Researcher: The target is a STAS domain-containing protein from Streptomyces.

Target sequence: MQMEQQVTVLQDKDGVRVIECAGEFDQDTLPPLKAATTEAAGDPALRRIVLDVSRVTFADSAMLNTLLMLLRSGRLVLAGPIPVQLDRLMEITQCRALFTTADSMEAARNRQQARPPQAALPAR

Starting binder: SKELYEELQELFKKMPQLEELFELDVRSWKRRKGPNPEQQEKRYERIIEPLIELRKQLIEAFKENQ

Here is the predicted structure of the unmutated complex.
């Protein structure tokens, strides 16, 4: 099989980069997505990284690792609907609530807040 | 390898819910990669390494969001 996944990086707009995923993601097919997410996480000009997972047809633990690594950027919004198998992985690991999600790529782009509020941080 | 297998057993002791994920990943690999013996032989390395990393990533993610 020549291609089991597709990763498309859209042109940045207003400090938002959109990365679209389609197809099957496992250890063998993840390298292009890992490259795109690593580059986005390392770009300080970005205020938001939107990862559209709505067309993902398979995901495993390696894919979840990639999502958790990108989460550490503090700028990730997942654009759904989140596929059932990916949602199952998040449920088993109890990490679903850690992610900021939106119902679509356009909703993720236009979200008023790029990341959860920083509740409970002390004033200086 | 023997080292990966031993790490997997320690992983399940430390985070038992990953055993369910391991079983799902193994079943999915078998289904998606077909009956090719070479693909099936390497499945544990392709599955175990991400699971070991996943435990580390989950621990970090939960710490950062406490």
């Amino acid at each position: 099989m020549q291609m089991e996944q597709q990763v498309t990086v859209l042109q940045d707009k207003d400090g938002v980069r959109v990365i679209e995923c389609a197809g099957e993601f496992d250890q063998d097919t993840l390298p292009p997505l890992k490259a795109a997410t690593t580059e986005a996480a390392g770009d300080p000009a970005l205020r938001r990284i939107v990862l559209d997972v709505s067309r993902v047809t398979f995901a495993d633990s390696a894919m979840l690792n990639t999502l958790l690594m990108l989460l550490r950027s503090g700028r990730l919004v997942l654009a759904g609907p989140i596929p059932v198998q990916l949602d199952r992985l998040m449920e088993i690991t109890q990490c679903r609530a850690l992610f900021t999600t939106a119902d679509s790529m356009e909703a993720a782009r236009n979200r008023q807040q790029a990341r959860p509020p920083q509740a409970a941080l002390p004033a200086r | 390898s023997k080292e990966l297998y031993e790490e997997l057993q320690e992983l399940f002791k430390k985070m038992p819910q990953l055993e369910e994920l391991f079983e799902l990943d193994v079943r999915s690999w078998k289904r998606r990669k077909g009956p090719n013996p070479e693909q099936q032989e390497k499945r544990y390395e392709r599955i175990i390494e991400p699971l070991i990393e996943l435990r580390k990533q989950l621990i970090e993610a939960f710490k950062e969001n406490q």

Modeller: All structures and binding effects here are computed estimates that only experiments could confirm.

Researcher: Could mutating the binder from R to Y at position 32, L to T at 54 and L to A at 58 tighten its hold?

Modeller: No, the predicted hold is far looser, with no reliable bound arrangement. The binder's R32 had formed salt bridges with target E24 and D26, which tyrosine cannot do. On its third helix, L54 lay against target L64 and N65, and L58 against L68, T93 and C95. Smaller residues probably underfill that largely nonpolar surface, but the three effects are inseparable.

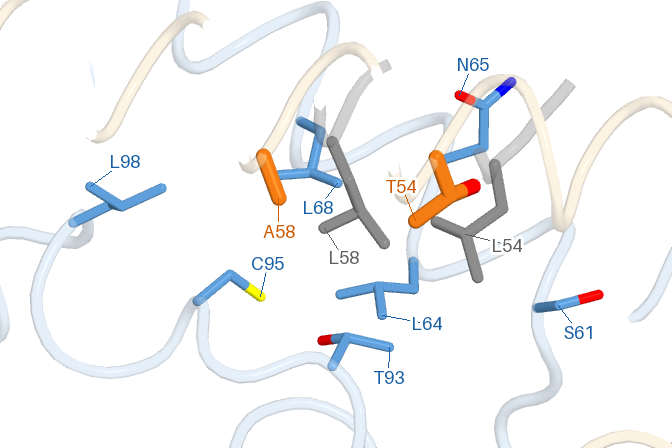
L to T at 54 and L to A at 58 near target L64, N65, L68 and C95, with old side chains gray, new ones orange and target residues blue. The close-ups each come from a single predicted structure, whose polar contacts are dashed; the text counts only contacts that most of the models share.

Researcher: Will the target be bound less tightly after L to W at position 54 and N to F at 65?

Modeller: Yes, much less tightly in the prediction, again without a dependable pose. Binder L54 had fitted against target L64 and N65, while the binder's own N65 touched target L98. Either new aromatic side chain may be too bulky for its place.

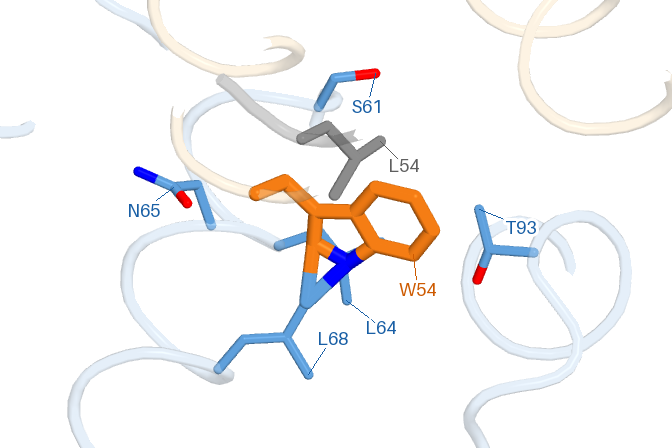
L to W at 54 near target S61, L64, N65 and L68.

Researcher: Does the variant with L to I at position 11, W to H at 29 and P to S at 50 bind less well than the baseline?

Modeller: No, it is predicted to bind better and becomes the baseline. Binder W29 only grazed target D26 and D28, whereas H29 rests on D26 and F58 and hydrogen-bonds to D60. A smaller, polar ring plausibly suits these acidic loops. Binder S50 keeps proline's contacts with target S61, A62 and N65, adds a hydrogen bond to Q27, and may steady the third helix. Position 11 makes no lasting contact. No single mutation can be credited.

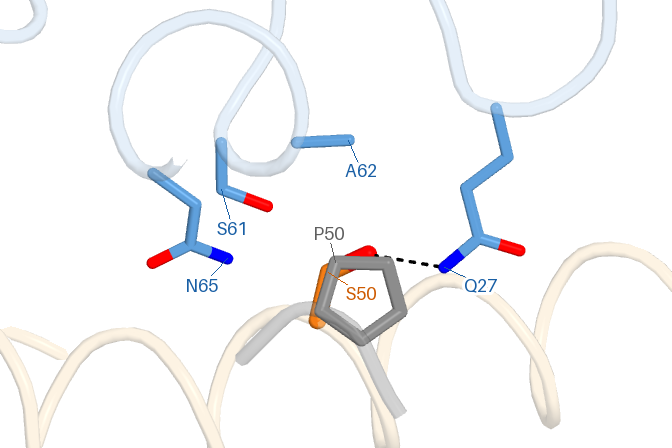
P to S at 50 near target Q27, S61, A62 and N65.

Researcher: Should I expect L to K at position 21 and F to R at 62 to boost binding?

Modeller: No, expect a steep decline. Binder K21 hydrogen-bonds to target S61 and still touches L89, but loses leucine's contact with I92. Binder R62 trades phenylalanine's packing against target Q94, C95 and L98 for hydrogen bonds to the T93 and Q94 backbone. Those bonds probably cannot repay placing charges beside nonpolar surfaces.

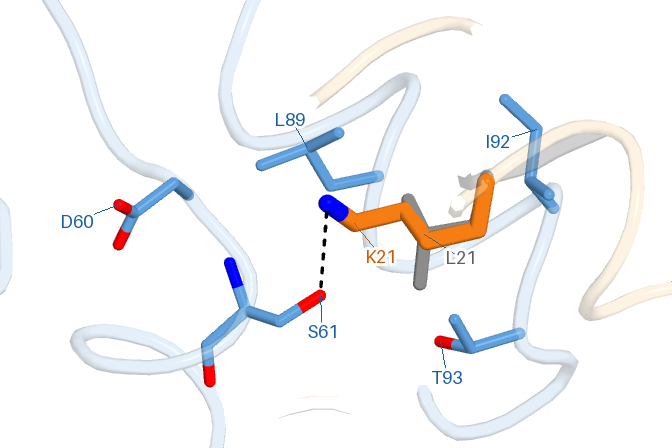
L to K at 21 near target S61, L89, I92 and T93.

Researcher: Do R to K at position 32 and K to Y at 33 compromise binding?

Modeller: No, the pair is a predicted improvement and joins the baseline. Binder K32 preserves arginine's salt bridges to target E24 and D26 and its packing on F58. Binder Y33 replaces salt bridges to target D26 and D28 with a hydrogen bond to D26, and binder S28 gains one to target Q85. One positive charge may suffice on this turn of the second helix.

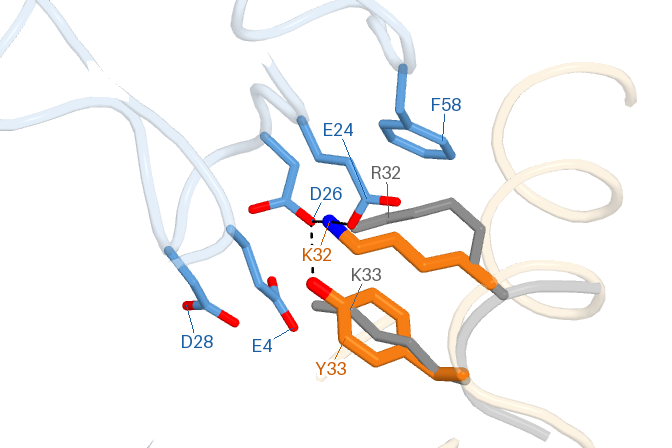
R to K at 32 and K to Y at 33 near target E24, D26, D28 and F58.

Researcher: Is binding better after L to I at position 18 and F to Y at 22, or not?

Modeller: It's predicted to be far worse. Neither position touches the target steadily, before or after. Yet binder L24 leaves target R88, binder S28 loses its bond to Q85, and binder D25 lies close to the like-charged D60. The mutations may disturb the binder's own packing around its second helix.

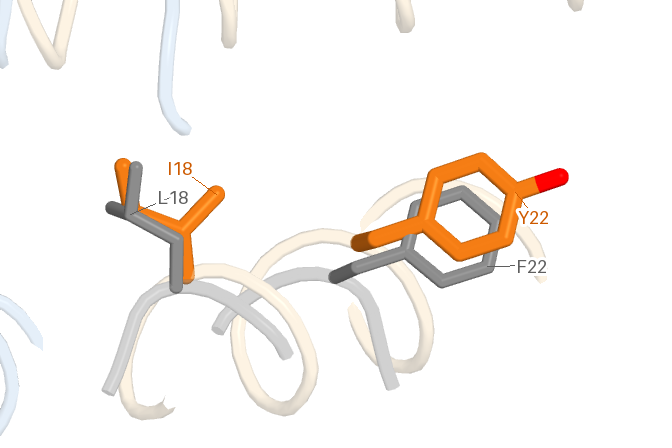
L to I at 18 and F to Y at 22, with no target residue close enough to draw.

Researcher: Could L to I at position 18, E to K at 49 and F to R at 62 give a tighter hold?

Modeller: No, the modelled hold is looser. Binder I18 stays off the target, and K49 loses glutamate's faint contact with target Q27. The clearest change is at binder position 62, where a hydrogen bond to the target T93 backbone replaces the ring's packing on Q94, C95 and L98. That again suggests the patch prefers a nonpolar partner.

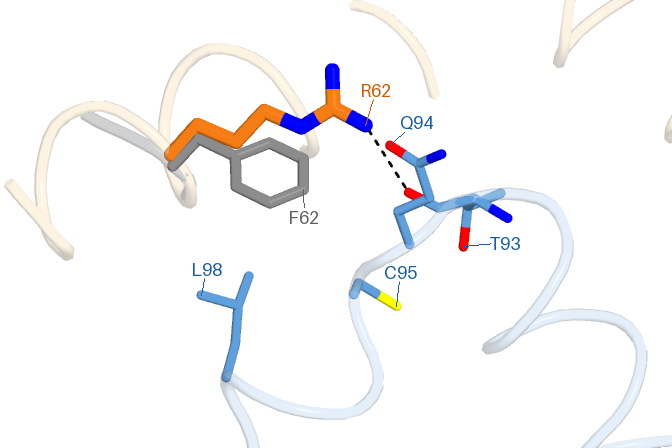
F to R at 62 near target T93, Q94, C95 and L98.

Researcher: Will the target be bound less tightly after L to Y at position 21, L to E at 24 and S to N at 50?

Modeller: Yes, far less tightly by prediction. Each new binder residue finds a polar partner on the target: Y21 the S61 backbone, E24 a salt bridge with R88, and N50 the nearby Q27. However, binder D25 loses its hydrogen bonds to target S61, and binder positions 20 and 21 both leave I92. Tyrosine may be displacing D25 from its partner.

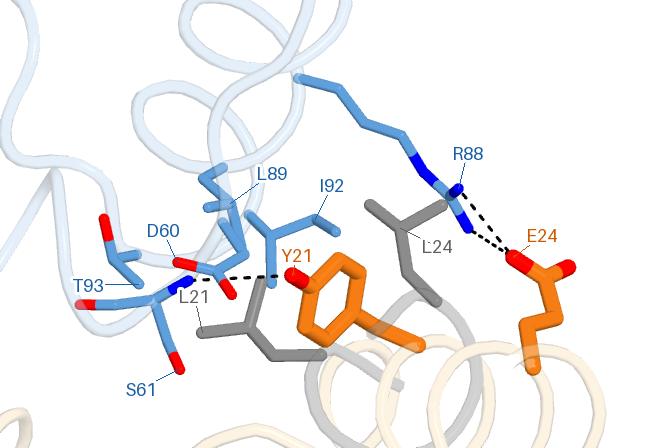
L to Y at 21 and L to E at 24 near target S61, R88, L89 and I92.

Researcher: Does the variant with E to M at position 20, D to E at 25 and K to R at 32 bind less well?

Modeller: Yes, less well in the model. Binder M20 still touches target I92, and R32 keeps the salt bridges while also reaching M3. Binder E25 retains the bonds to target S61, but its longer acidic side chain sits close to D60. Repulsion may contribute, as may the lost contact between binder L21 and target I92.

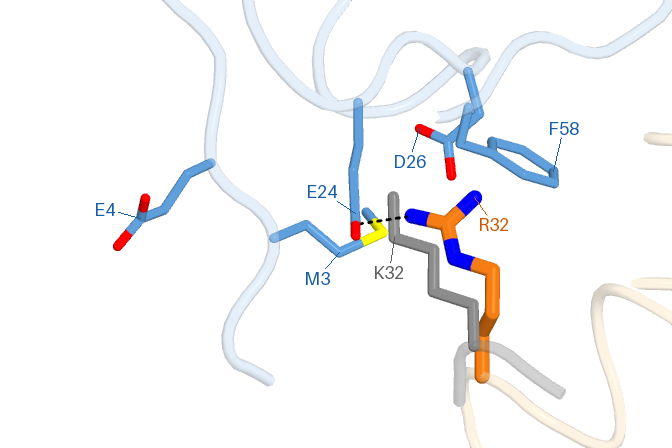
K to R at 32 near target M3, E24, D26 and F58.

Researcher: Should I expect L to A at position 21, S to V at 28 and R to M at 46 to boost binding?

Modeller: No, expect little change, so the baseline stays. Binder A21 hardly reaches target L89 and I92, though binder L24 now meets L89, perhaps compensating. Binder V28 packs on target F58 and Q85 without serine's hydrogen bond. Binder M46 keeps arginine's contact with target Q27 but not its salt bridge to D28. Neither polar link seems essential in this combination.

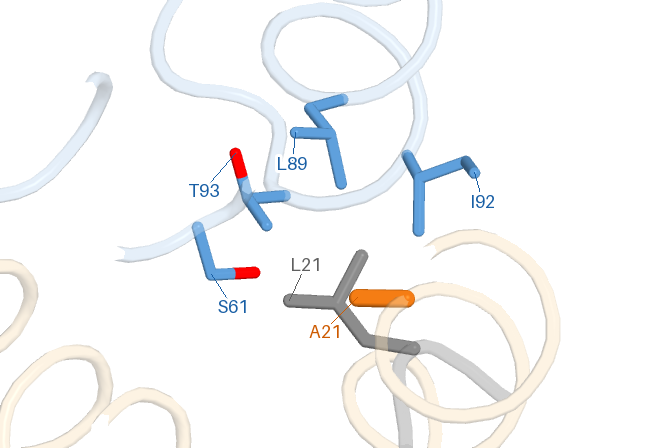
L to A at 21 near target L89, I92 and T93.

Researcher: Do K to N at position 14 and L to I at 18 compromise binding?

Modeller: Yes, severely, according to the prediction. Neither original residue had a steady target contact, and binder N14 merely brushes target Q94. Meanwhile, binder L21 and L24 lose target L89 and R88. Every variant with I18 has fared worse, so its branching may unsettle the helix, although it never appears alone.

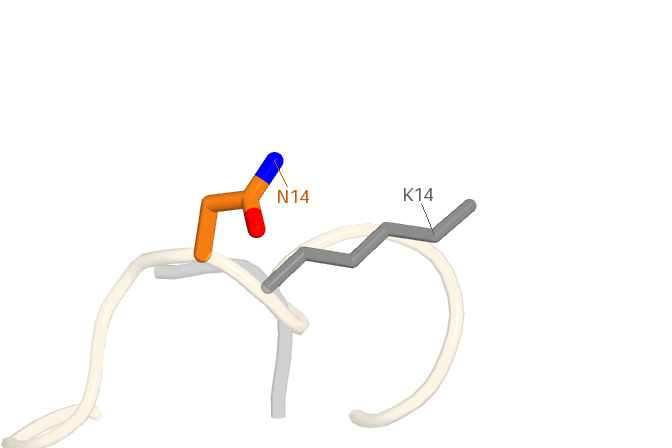
K to N at 14, with the old binder laid onto the new pose and no target residue close enough to draw.

Researcher: Is binding better after Q to L at position 17, L to V at 58 and E to Q at 64, or not?

Modeller: It's much worse as computed, and the binder shifts. Its L17 packs on target I92, which glutamine only skimmed. But its shorter V58 scarcely reaches target L68, T93 and C95, and neutral Q64 loses the salt bridge to R72. The third helix probably loses two anchors together.

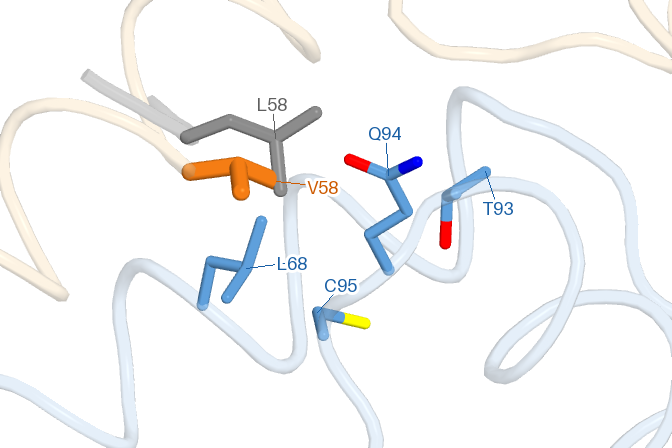
L to V at 58 near target L68, T93 and C95.

Researcher: Could P to K at position 37 and L to F at 51 give a tighter hold?

Modeller: No, a far looser hold is predicted. Binder F51 presses on target S61, which leucine barely reached, while binder L21 and L24 lose target I92 and R88. Position 37, in a binder loop, stays off the target. Crowding by the ring or a floppier loop could be responsible.

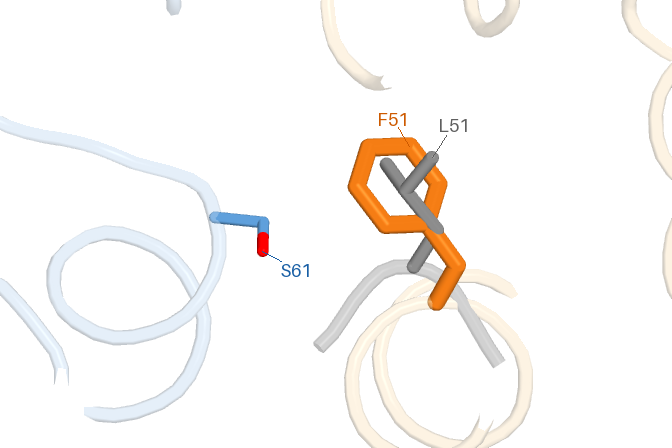
L to F at 51 near target S61.

Researcher: Will the target be bound less tightly after Y to K at position 33 and R to K at 46?

Modeller: Yes, the model has it bound less tightly. Binder K46 keeps arginine's packing on target Q27 and salt bridge to D28. Binder K33 loses tyrosine's hydrogen bond to target D26 without regaining its starting salt bridges, making it the likelier cause.

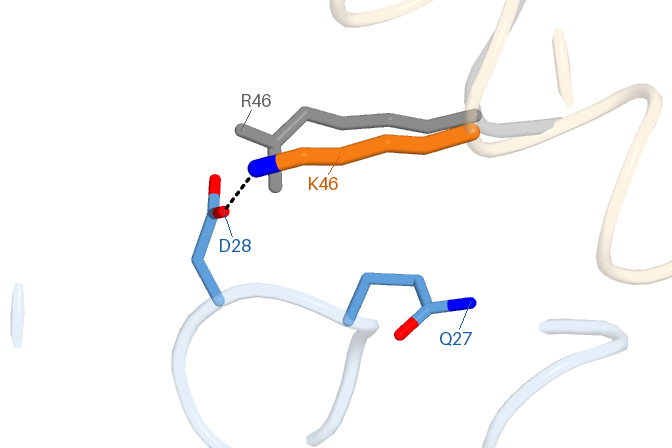
R to K at 46 near target Q27 and D28.

Researcher: Does the variant with K to N at position 14 and Y to K at 33 bind less well?

Modeller: Yes, much less well in the prediction. Neither new residue holds a target contact, so the tyrosine bond to target D26 disappears again. Binder K32 gains a salt bridge to target D28, but binder L21 and L24 leave I92 and R88. Extra charge pairing apparently cannot offset those losses.

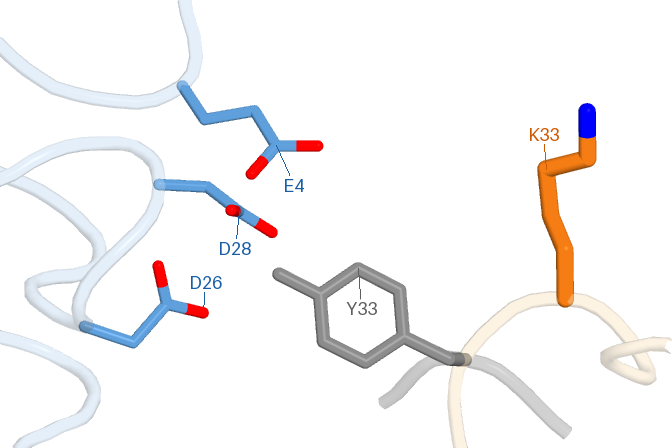
Y to K at 33 near target E4, D26 and D28.

Researcher: Should I expect R to I at position 46 and F to P at 62 to boost binding?

Modeller: No, expect a decline. Binder I46 keeps target Q27 but loses the D28 salt bridge, a loss tolerated earlier with methionine. Binder P62 touches target L71 and R72 instead of Q94, C95 and L98. Binder L58 also loses target C95, and binder E64 its bridge to R72. Proline probably distorts the end of the third helix.

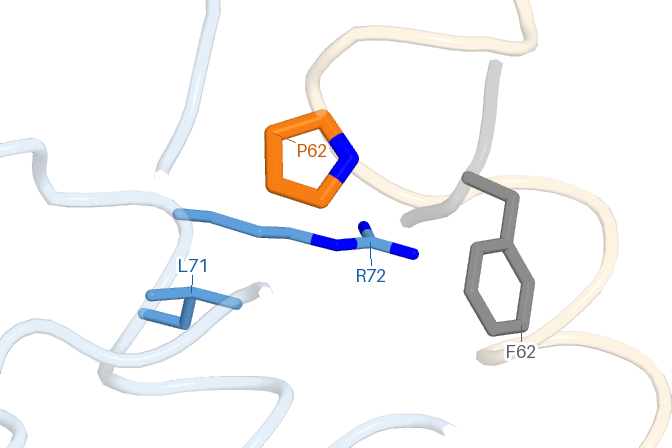
F to P at 62 near target L71 and R72, with the old binder laid onto the new pose.

Researcher: Do E to L at position 7 and F to L at 12 compromise binding?

Modeller: Yes, the predicted loss is large. Both lie on the binder's first helix, without steady target contacts before or after. Nevertheless, binder L24, S28 and H29 lose their links to target R88, Q85 and D60. The contacts don't reveal why, though altered internal packing is possible.

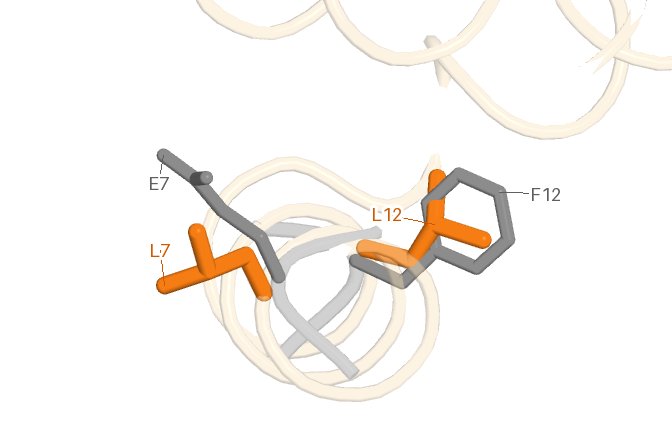
E to L at 7 and F to L at 12, with no target residue close enough to draw.

Researcher: Which design is best overall?

Modeller: The baseline carrying L to I at 11, W to H at 29, P to S at 50, R to K at 32 and K to Y at 33. It has a confidently modelled interface and is predicted to bind better than the start.

Final binder: SKELYEELQEIFKKMPQLEELFELDVRSHKRKYGPNPEQQEKRYERIIESLIELRKQLIEAFKENQ

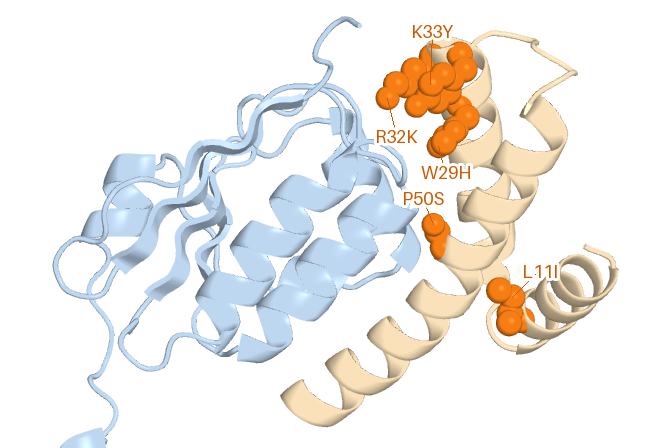
The final complex, with the target pale blue, the binder pale orange and side chains that differ from the start as orange spheres.

Researcher: What does this target want from a binder?

Modeller: The predictions favor two helices sharing the interface, though the mutations came in groups, so individual preferences are inferences. On the binder's third helix, they favor leucines at 54 and 58 and phenylalanine at 62 against the target surface around L64, L68, C95 and L98. Alongside go a small serine at 50 and an acid at 64 facing target R72.

On the second helix, they favor D25 bonding to target S61, with H29, K32 and Y33 offering hydrogen bonds and one positive charge to the target's acidic E24, D26 and D60. Nonpolar residues at binder positions 21 and 24 suit target L89, I92 and R88, with alanine tolerated at 21 in one combination. Binder positions 28 and 46 seem more adaptable.

The predictions weigh against shrinking 54 or 58, enlarging 51 or 54, putting lysine or tyrosine at 21, and putting arginine or proline at 62. They also favor caution at binder positions such as 12, 18 and 22, which lack steady target contacts but may support the helices that make them.